# Reading a minibinder's interface with a plant ADF-H domain protein

The starting design is a 73-residue minibinder with two helices joined by a long loop. Its target is an ADF-H domain-containing protein from vascular plants (Tracheophyta), shown here as what may be a single domain.

Target sequence: MSNSASGMAVCDECKHKFQDLKAKRSFRFIVFKINEKVQQVVVDKVGQPGESYDDFTACLPADECRYAVFDFDFVTDENCQKSKIFFISWAPDTSRVRSKMLYASSKDRFKRELEGIQVELQATDPSEMSMDIVKARAL

Starting design: RRRRRLLKRLYKAFRRQFIREMLDFVRRRQRRGGYRNGSPRDRPIYAYFDDREYAYYDRKFRRARRAYRRAIA

Structure prediction before any mutation:
């Protein structure tokens, strides 16, 4: 167990899945959750390369916190194909304050295990992670 | 409308401050306990509040959210 303020460790599967997303582009997204019984961040769901941003947002529960990474592909004004890896901290207003605290205090430790994140978003509802916001942050 | 944008900014600031202040309170309790050898700062951060305290904070957050939603209706 590392020096996380919350005491949450990072399950090896999280690191392995993230590396596959980053190096092999094997997943469009990964959703993570804290499993308090084992005091670890674990993989909740993965998204295949053909899944859309809407498929991703549908995986985020309306009343529970999550972390996620999303491999965002886009085309620049110069017609260059690019991608950026986004880290999303999902903390909906309807989630319990205890959960909000747990995820807020575990975030820095978890992010340290995911080398290569390029953009970070904090969202409490889908409008705070709309495609317009994502595109603005990617450019 | 300009009023709605201001209210949204204030509400977002409240949300950030709300969690930050609870975490700061826990950090002060950890420092006040002061010990390295099994002190309160070795406990998970969420264990520093009991169920009644969490219920209070849940109600306080929900109340602020309802007030915001009414203000922008």

Both binder helices and the loop lie against the target helix bearing Val97, Arg98, Lys100 and Met101. Nearby, the binder's Tyr11, Arg15 and Arg65 meet the target's Asp93. All structures and rankings here are computed, and none has been checked by experiment.

Each step makes substitutions in the binder and is compared with the working design, the highest-ranked version so far.

## Step 1: Tyr46→Met

Q: Tyr46, in the binder's loop, rests against the target's Met8, Arg98 and Leu102. How does methionine compare?

A: It ranks higher, and Met46 enters the working design. It keeps target Arg98 and Leu102 and trades Met8 for Met101. A flexible nonpolar chain probably fits this patch more closely than a rigid ring.

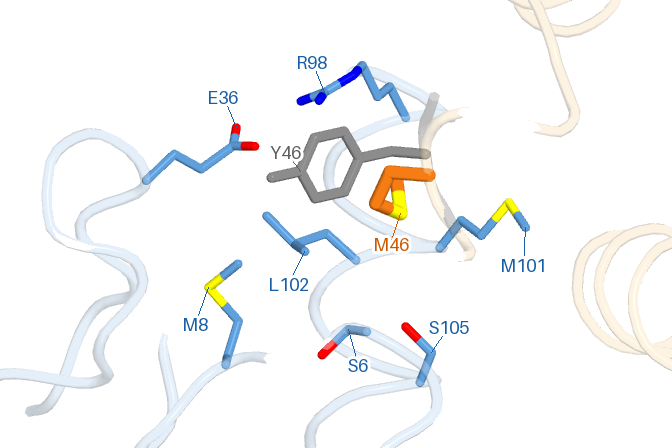
Tyr46→Met near target Met8, Arg98, Met101 and Leu102, with the old side chain gray, the new one orange and target residues blue. Here and below, any dashes link polar atoms that lie close in one sampled model; a bond that most other predictions lack is treated as absent in the text.

## Step 2: Phe61→Val

Q: Phe61, in the second helix, spans the target's Asp93, Val97 and Lys100. What happens with a smaller hydrophobic residue?

A: The design ranks lower. Val61 reaches only target Val97, and despite contacts gained elsewhere, the ring's wider coverage seems to be missed.

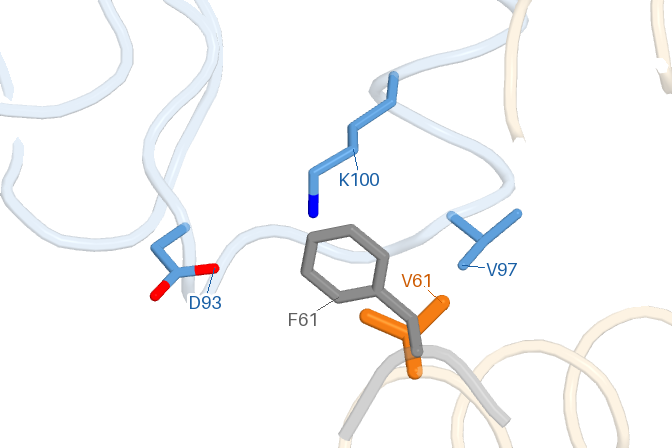
Phe61→Val with target Asp93, Val97 and Lys100.

## Step 3: Tyr11→Arg + Phe49→Met

Q: Tyr11, in the first helix, hydrogen-bonds to and leans on target Asp93, while the loop's Phe49 touches target Met101. What follows from replacing both rings?

A: The pair ranks far lower, with no reliable binding arrangement predicted. Arginine could in principle pair with aspartate, but the two substitutions cannot be judged separately.

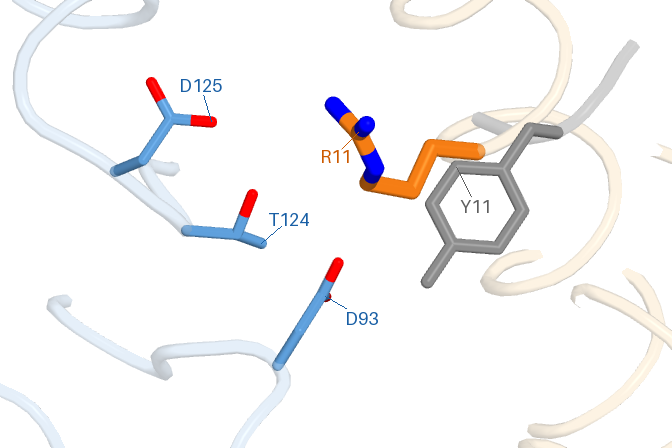
Tyr11→Arg, overlaid on the working design's pose, with target Asp93, Thr124 and Asp125.

## Step 4: Arg15→His

Q: Arg15, in the first helix, forms salt bridges with target Asp93 and Glu128 and hydrogen-bonds to Thr124. How does histidine fare?

A: It ranks lower. His15 lies against target Lys100, while binder Lys12 takes up Asp93, Thr124 and Asp125. The binder's Phe18 and Phe61 lose packing, so the cost may come from a wider rearrangement.

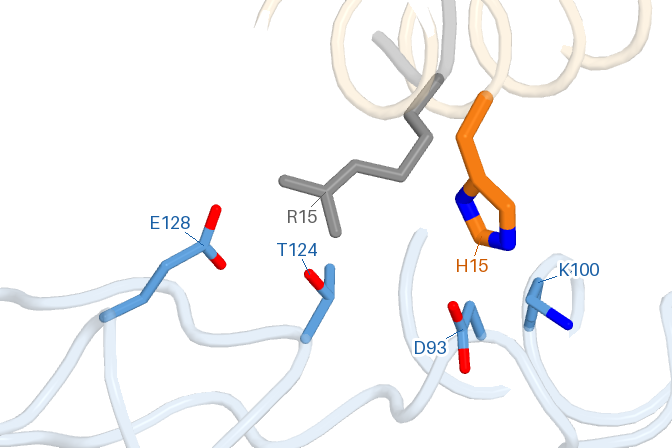
Arg15→His with target Asp93, Lys100, Thr124 and Glu128.

## Step 5: Tyr11→Leu

Q: Tyr11 offers target Asp93 both a ring and a hydroxyl group. What does leucine do there?

A: The ranking drops. Leu11 finds no lasting partner, and binder Arg15 loses its salt bridge to target Glu128. Tyrosine's reach and hydrogen bond probably help organize this polar corner.

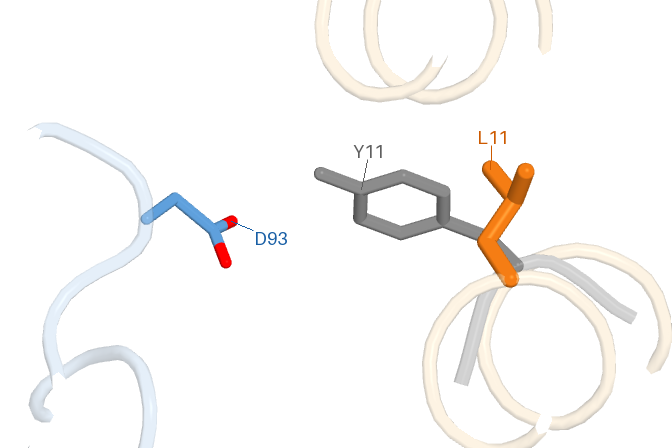
Tyr11→Leu beside target Asp93.

## Step 6: Asp58→Gln + Phe61→Glu

Q: Asp58, in the second helix, now forms a salt bridge with target Arg96 and a hydrogen bond to the backbone of Val97. Phe61 covers target Asp93, Val97 and Lys100. What if both change?

A: This version ranks much lower and cannot be placed on the target with confidence. It removes a charge pair and puts an acid near target Asp93, and either could be responsible.

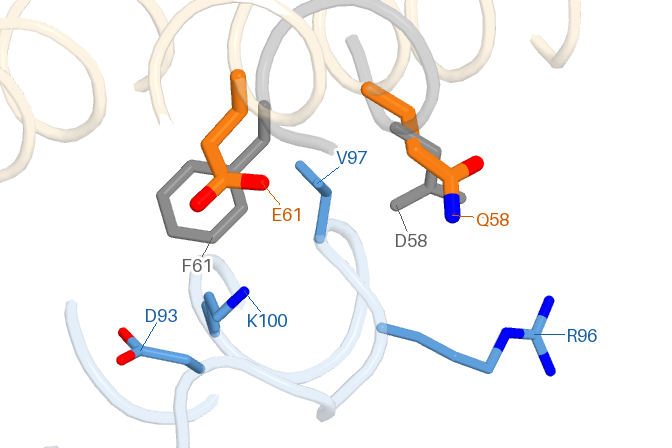
Asp58→Gln + Phe61→Glu with target Asp93, Arg96, Val97 and Lys100.

## Step 7: Arg15→Asn

Q: Arg15 links the target's Asp93, Thr124 and Glu128. Where does a short, neutral amide leave the design?

A: It ranks about level, and the working design keeps arginine. Asn15 only grazes target Asp93, while binder Lys12 engages Asp93, Thr124 and Asp125. Lys12 did the same with histidine, so that shift does not explain the different outcome.

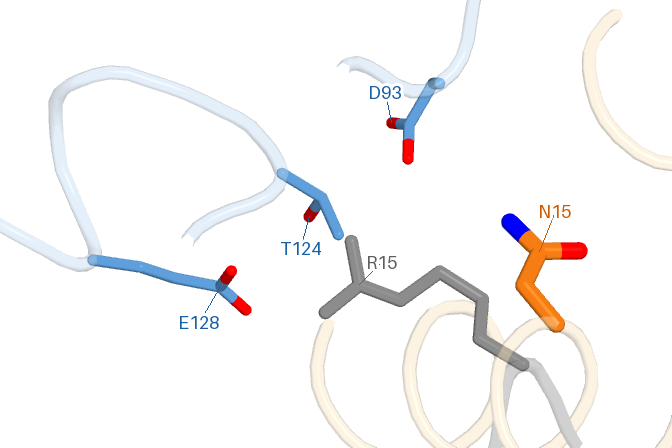
Arg15→Asn with target Asp93, Thr124 and Glu128.

## Step 8: Met22→Phe

Q: Met22, in the first helix, nestles against target Val97 and Met101. What comes of an aromatic replacement?

A: The design ranks far lower, and its modelled placement becomes uncertain. Phenylalanine is still hydrophobic, so the likely difficulty is a broad, stiff ring in a tight space.

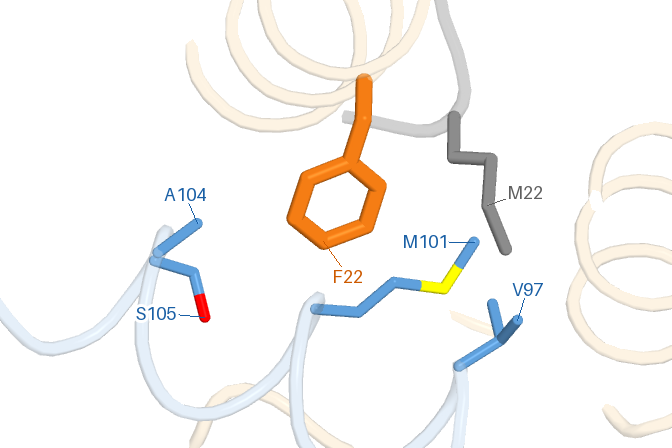
Met22→Phe with target Val97, Met101, Ala104 and Ser105.

## Step 9: Met22→Lys

Q: Lysine is flexible like Met22, but charged. How does it fare against target Val97 and Met101?

A: It too ranks far lower, without a dependable predicted complex. Burying a charge among nonpolar groups is costly. Together with step 8, this suggests the position needs a chain that is both slender and nonpolar.

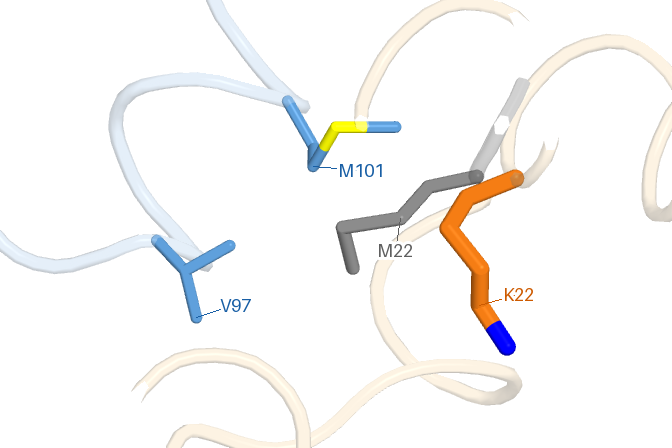
Met22→Lys with target Val97 and Met101.

## Step 10: Arg15→Tyr + Phe61→Trp

Q: Arg15 pairs with target Asp93 and Glu128, and Phe61 lies over Asp93, Val97 and Lys100. What do large aromatics do at both sites?

A: The ranking falls sharply. Tyr15 touches target Lys100, and Trp61 keeps the old partners while adding a hydrogen bond to Asp93's backbone. However, binder Tyr57 and Asp58 lose contacts with target Val97. The combined bulk may disturb the fit despite the new bond.

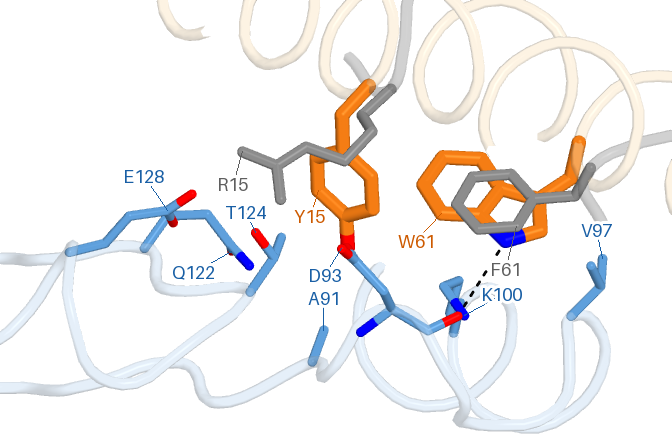
Arg15→Tyr + Phe61→Trp with target Asp93, Val97, Lys100, Thr124 and Glu128.

## Step 11: Arg65→Val

Q: Arg65, late in the second helix, rests on target Asp93. What is the effect of a small, uncharged side chain?

A: The ranking is essentially unchanged, and Arg65 stays. Val65 only brushes target Asp93, which suggests that arginine's contact contributes little.

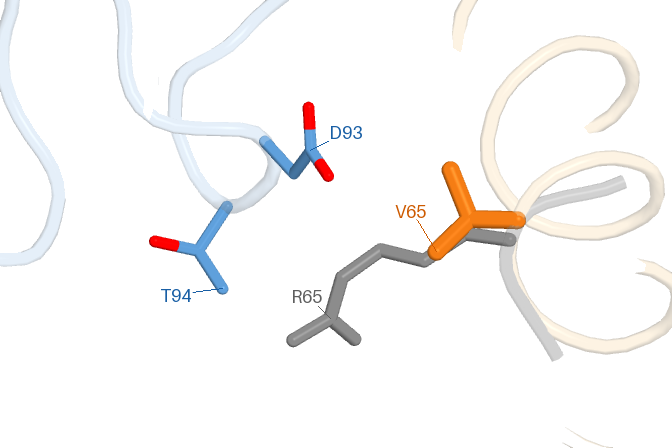
Arg65→Val with target Asp93 and Thr94.

## Step 12: Ile19→Tyr

Q: Ile19, in the first helix, sits against target Lys100. How does tyrosine compare?

A: It ranks much lower, and no convincing complex emerges. One helical turn from binder Met22, this position may be similarly short of room for a ring.

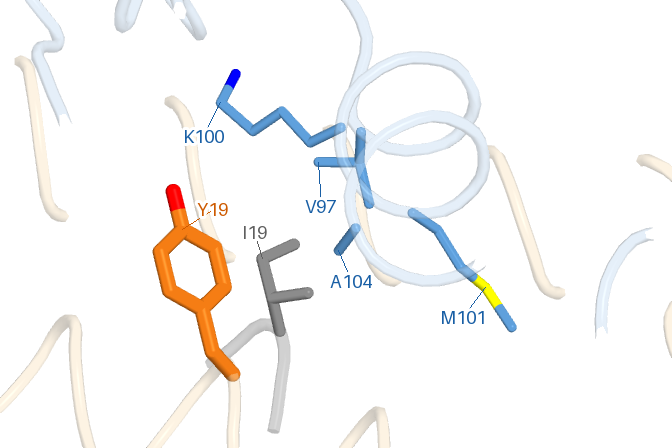
Ile19→Tyr, overlaid on the working design's pose, with target Val97, Lys100, Met101 and Ala104.

## Step 13: Met46→Asp + Asp58→Leu

Q: Met46 contacts target Arg98, Met101 and Leu102, while Asp58 bonds to Arg96 and the Val97 backbone. What if the first becomes acidic and the second hydrophobic?

A: The result ranks far lower, with its position on the target unresolved. Aspartate may suit the largely nonpolar patch poorly, and leucine cannot make Asp58's polar bonds. Their separate costs are unknown.

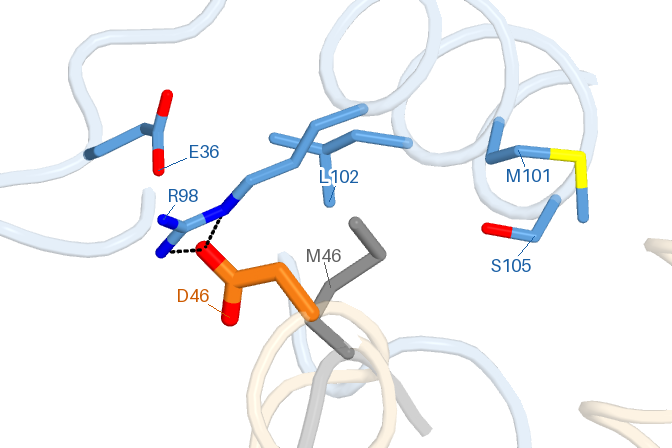
Met46→Asp with target Arg98, Met101, Leu102 and Ser105.

## Step 14: Arg65→Glu

Q: Arg65 lies against target Asp93. What happens when its charge is reversed?

A: The design ranks far lower, and the prediction settles on no clear arrangement. Since neutral valine was tolerated, repulsion from target Asp93 is a likelier cause than the loss of arginine.

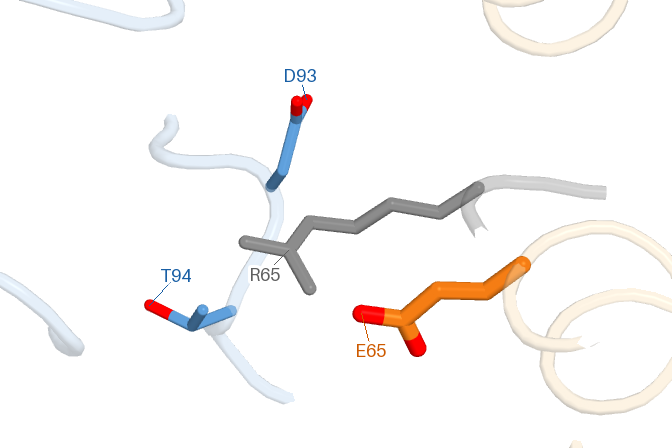
Arg65→Glu with target Asp93 and Thr94.

## Step 15: Arg4→Phe + Ile45→Leu

Q: Arg4, in the first helix, has no stable target partner. The loop's Ile45 touches target Ala5 and Ser6, with a backbone hydrogen bond to Ala5. How does this pair fare?

A: It ranks higher, and both substitutions join the working design. Phe4 also lacks a stable partner, and Leu45 keeps only target Ser6. Binder Ile19 and Leu23 gain contacts with target Met101 and Ser105 respectively, while binder Met22 and Tyr57 leave target Val97. The binder may sit slightly differently, but neither substitution can be credited alone.

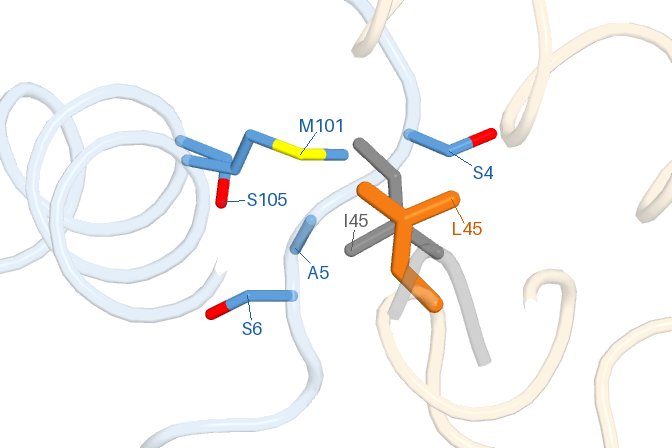
Ile45→Leu with target Ser4, Ala5, Ser6, Met101 and Ser105.

## Step 16: Lys12→Phe + Arg15→Gln

Q: In the first helix, Lys12 now forms a salt bridge with target Glu128, while Arg15 bonds to Asp93 and Thr124. What if both lose their charge?

A: This pair ranks much lower and yields no trustworthy placement. Both salt bridges become impossible, and Lys12 is no longer available to stand in for Arg15.

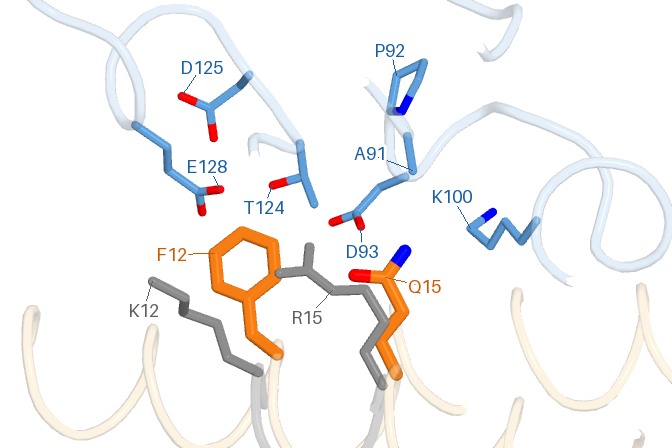
Lys12→Phe + Arg15→Gln, overlaid on the working design's pose, with target Asp93, Thr124, Asp125 and Glu128.

## Step 17: Arg15→Gln

Q: With Lys12 retained, how does glutamine alone compare with Arg15 at target Asp93 and Thr124?

A: It also ranks far lower, so this substitution is damaging by itself. Gln15 skims target Asp93 and Lys100, binder Lys12 shifts to Asp93, and binder Tyr11 loses its hydrogen bond. Asparagine caused similar changes in an earlier working design at little cost, so the contacts leave the difference unexplained.

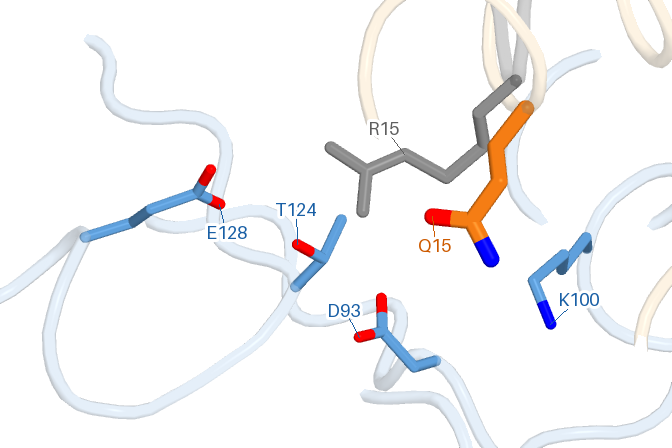
Arg15→Gln with target Asp93, Lys100, Thr124 and Glu128.

## The resulting design

The best design comes from step 15 and carries Arg4→Phe + Ile45→Leu + Tyr46→Met. It ranks far higher than the start, and its interface is predicted with confidence.

Final design: RRRFRLLKRLYKAFRRQFIREMLDFVRRRQRRGGYRNGSPRDRPLMAYFDDREYAYYDRKFRRARRAYRRAIA

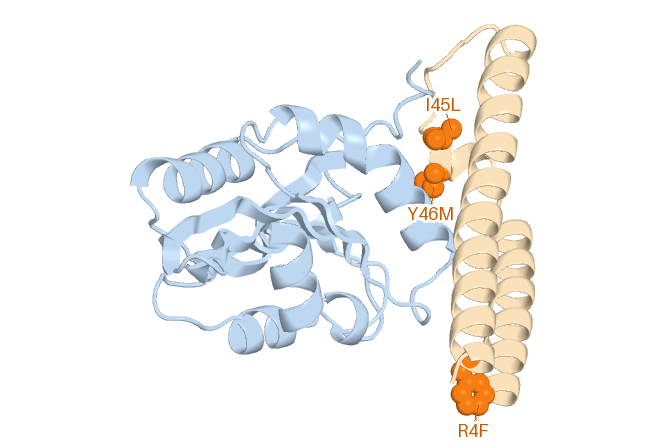
The whole final complex, with the target pale blue, the binder pale orange and side chains that differ from the start as orange spheres.

## What this target wants

The predictions favor close nonpolar packing around target Val97 and Met101, supplied by binder Phe18, Ile19, Met22, Leu23, Val26, Met46, Phe49, Tyr54 and Phe61. Methionine is preferred at 22 and 46, isoleucine at 19 and phenylalanine at 61. Phe4 and Leu45 are supported only as a pair.

Around that core, the models favor complementary polar groups. Binder Tyr11 and Arg15 meet target Asp93, and binder Lys12 meets target Glu128. Binder Asp58 pairs with target Arg96 and the Val97 backbone, although it was never replaced alone. Arginine is the safest choice at 15, where only asparagine matched it, and position 65 accepts arginine or neutral valine.

The predictions argue against rings at 19 or 22, lysine at 22, shrinking 11 or 61, histidine or glutamine at 15, and a negative charge at 65 facing target Asp93.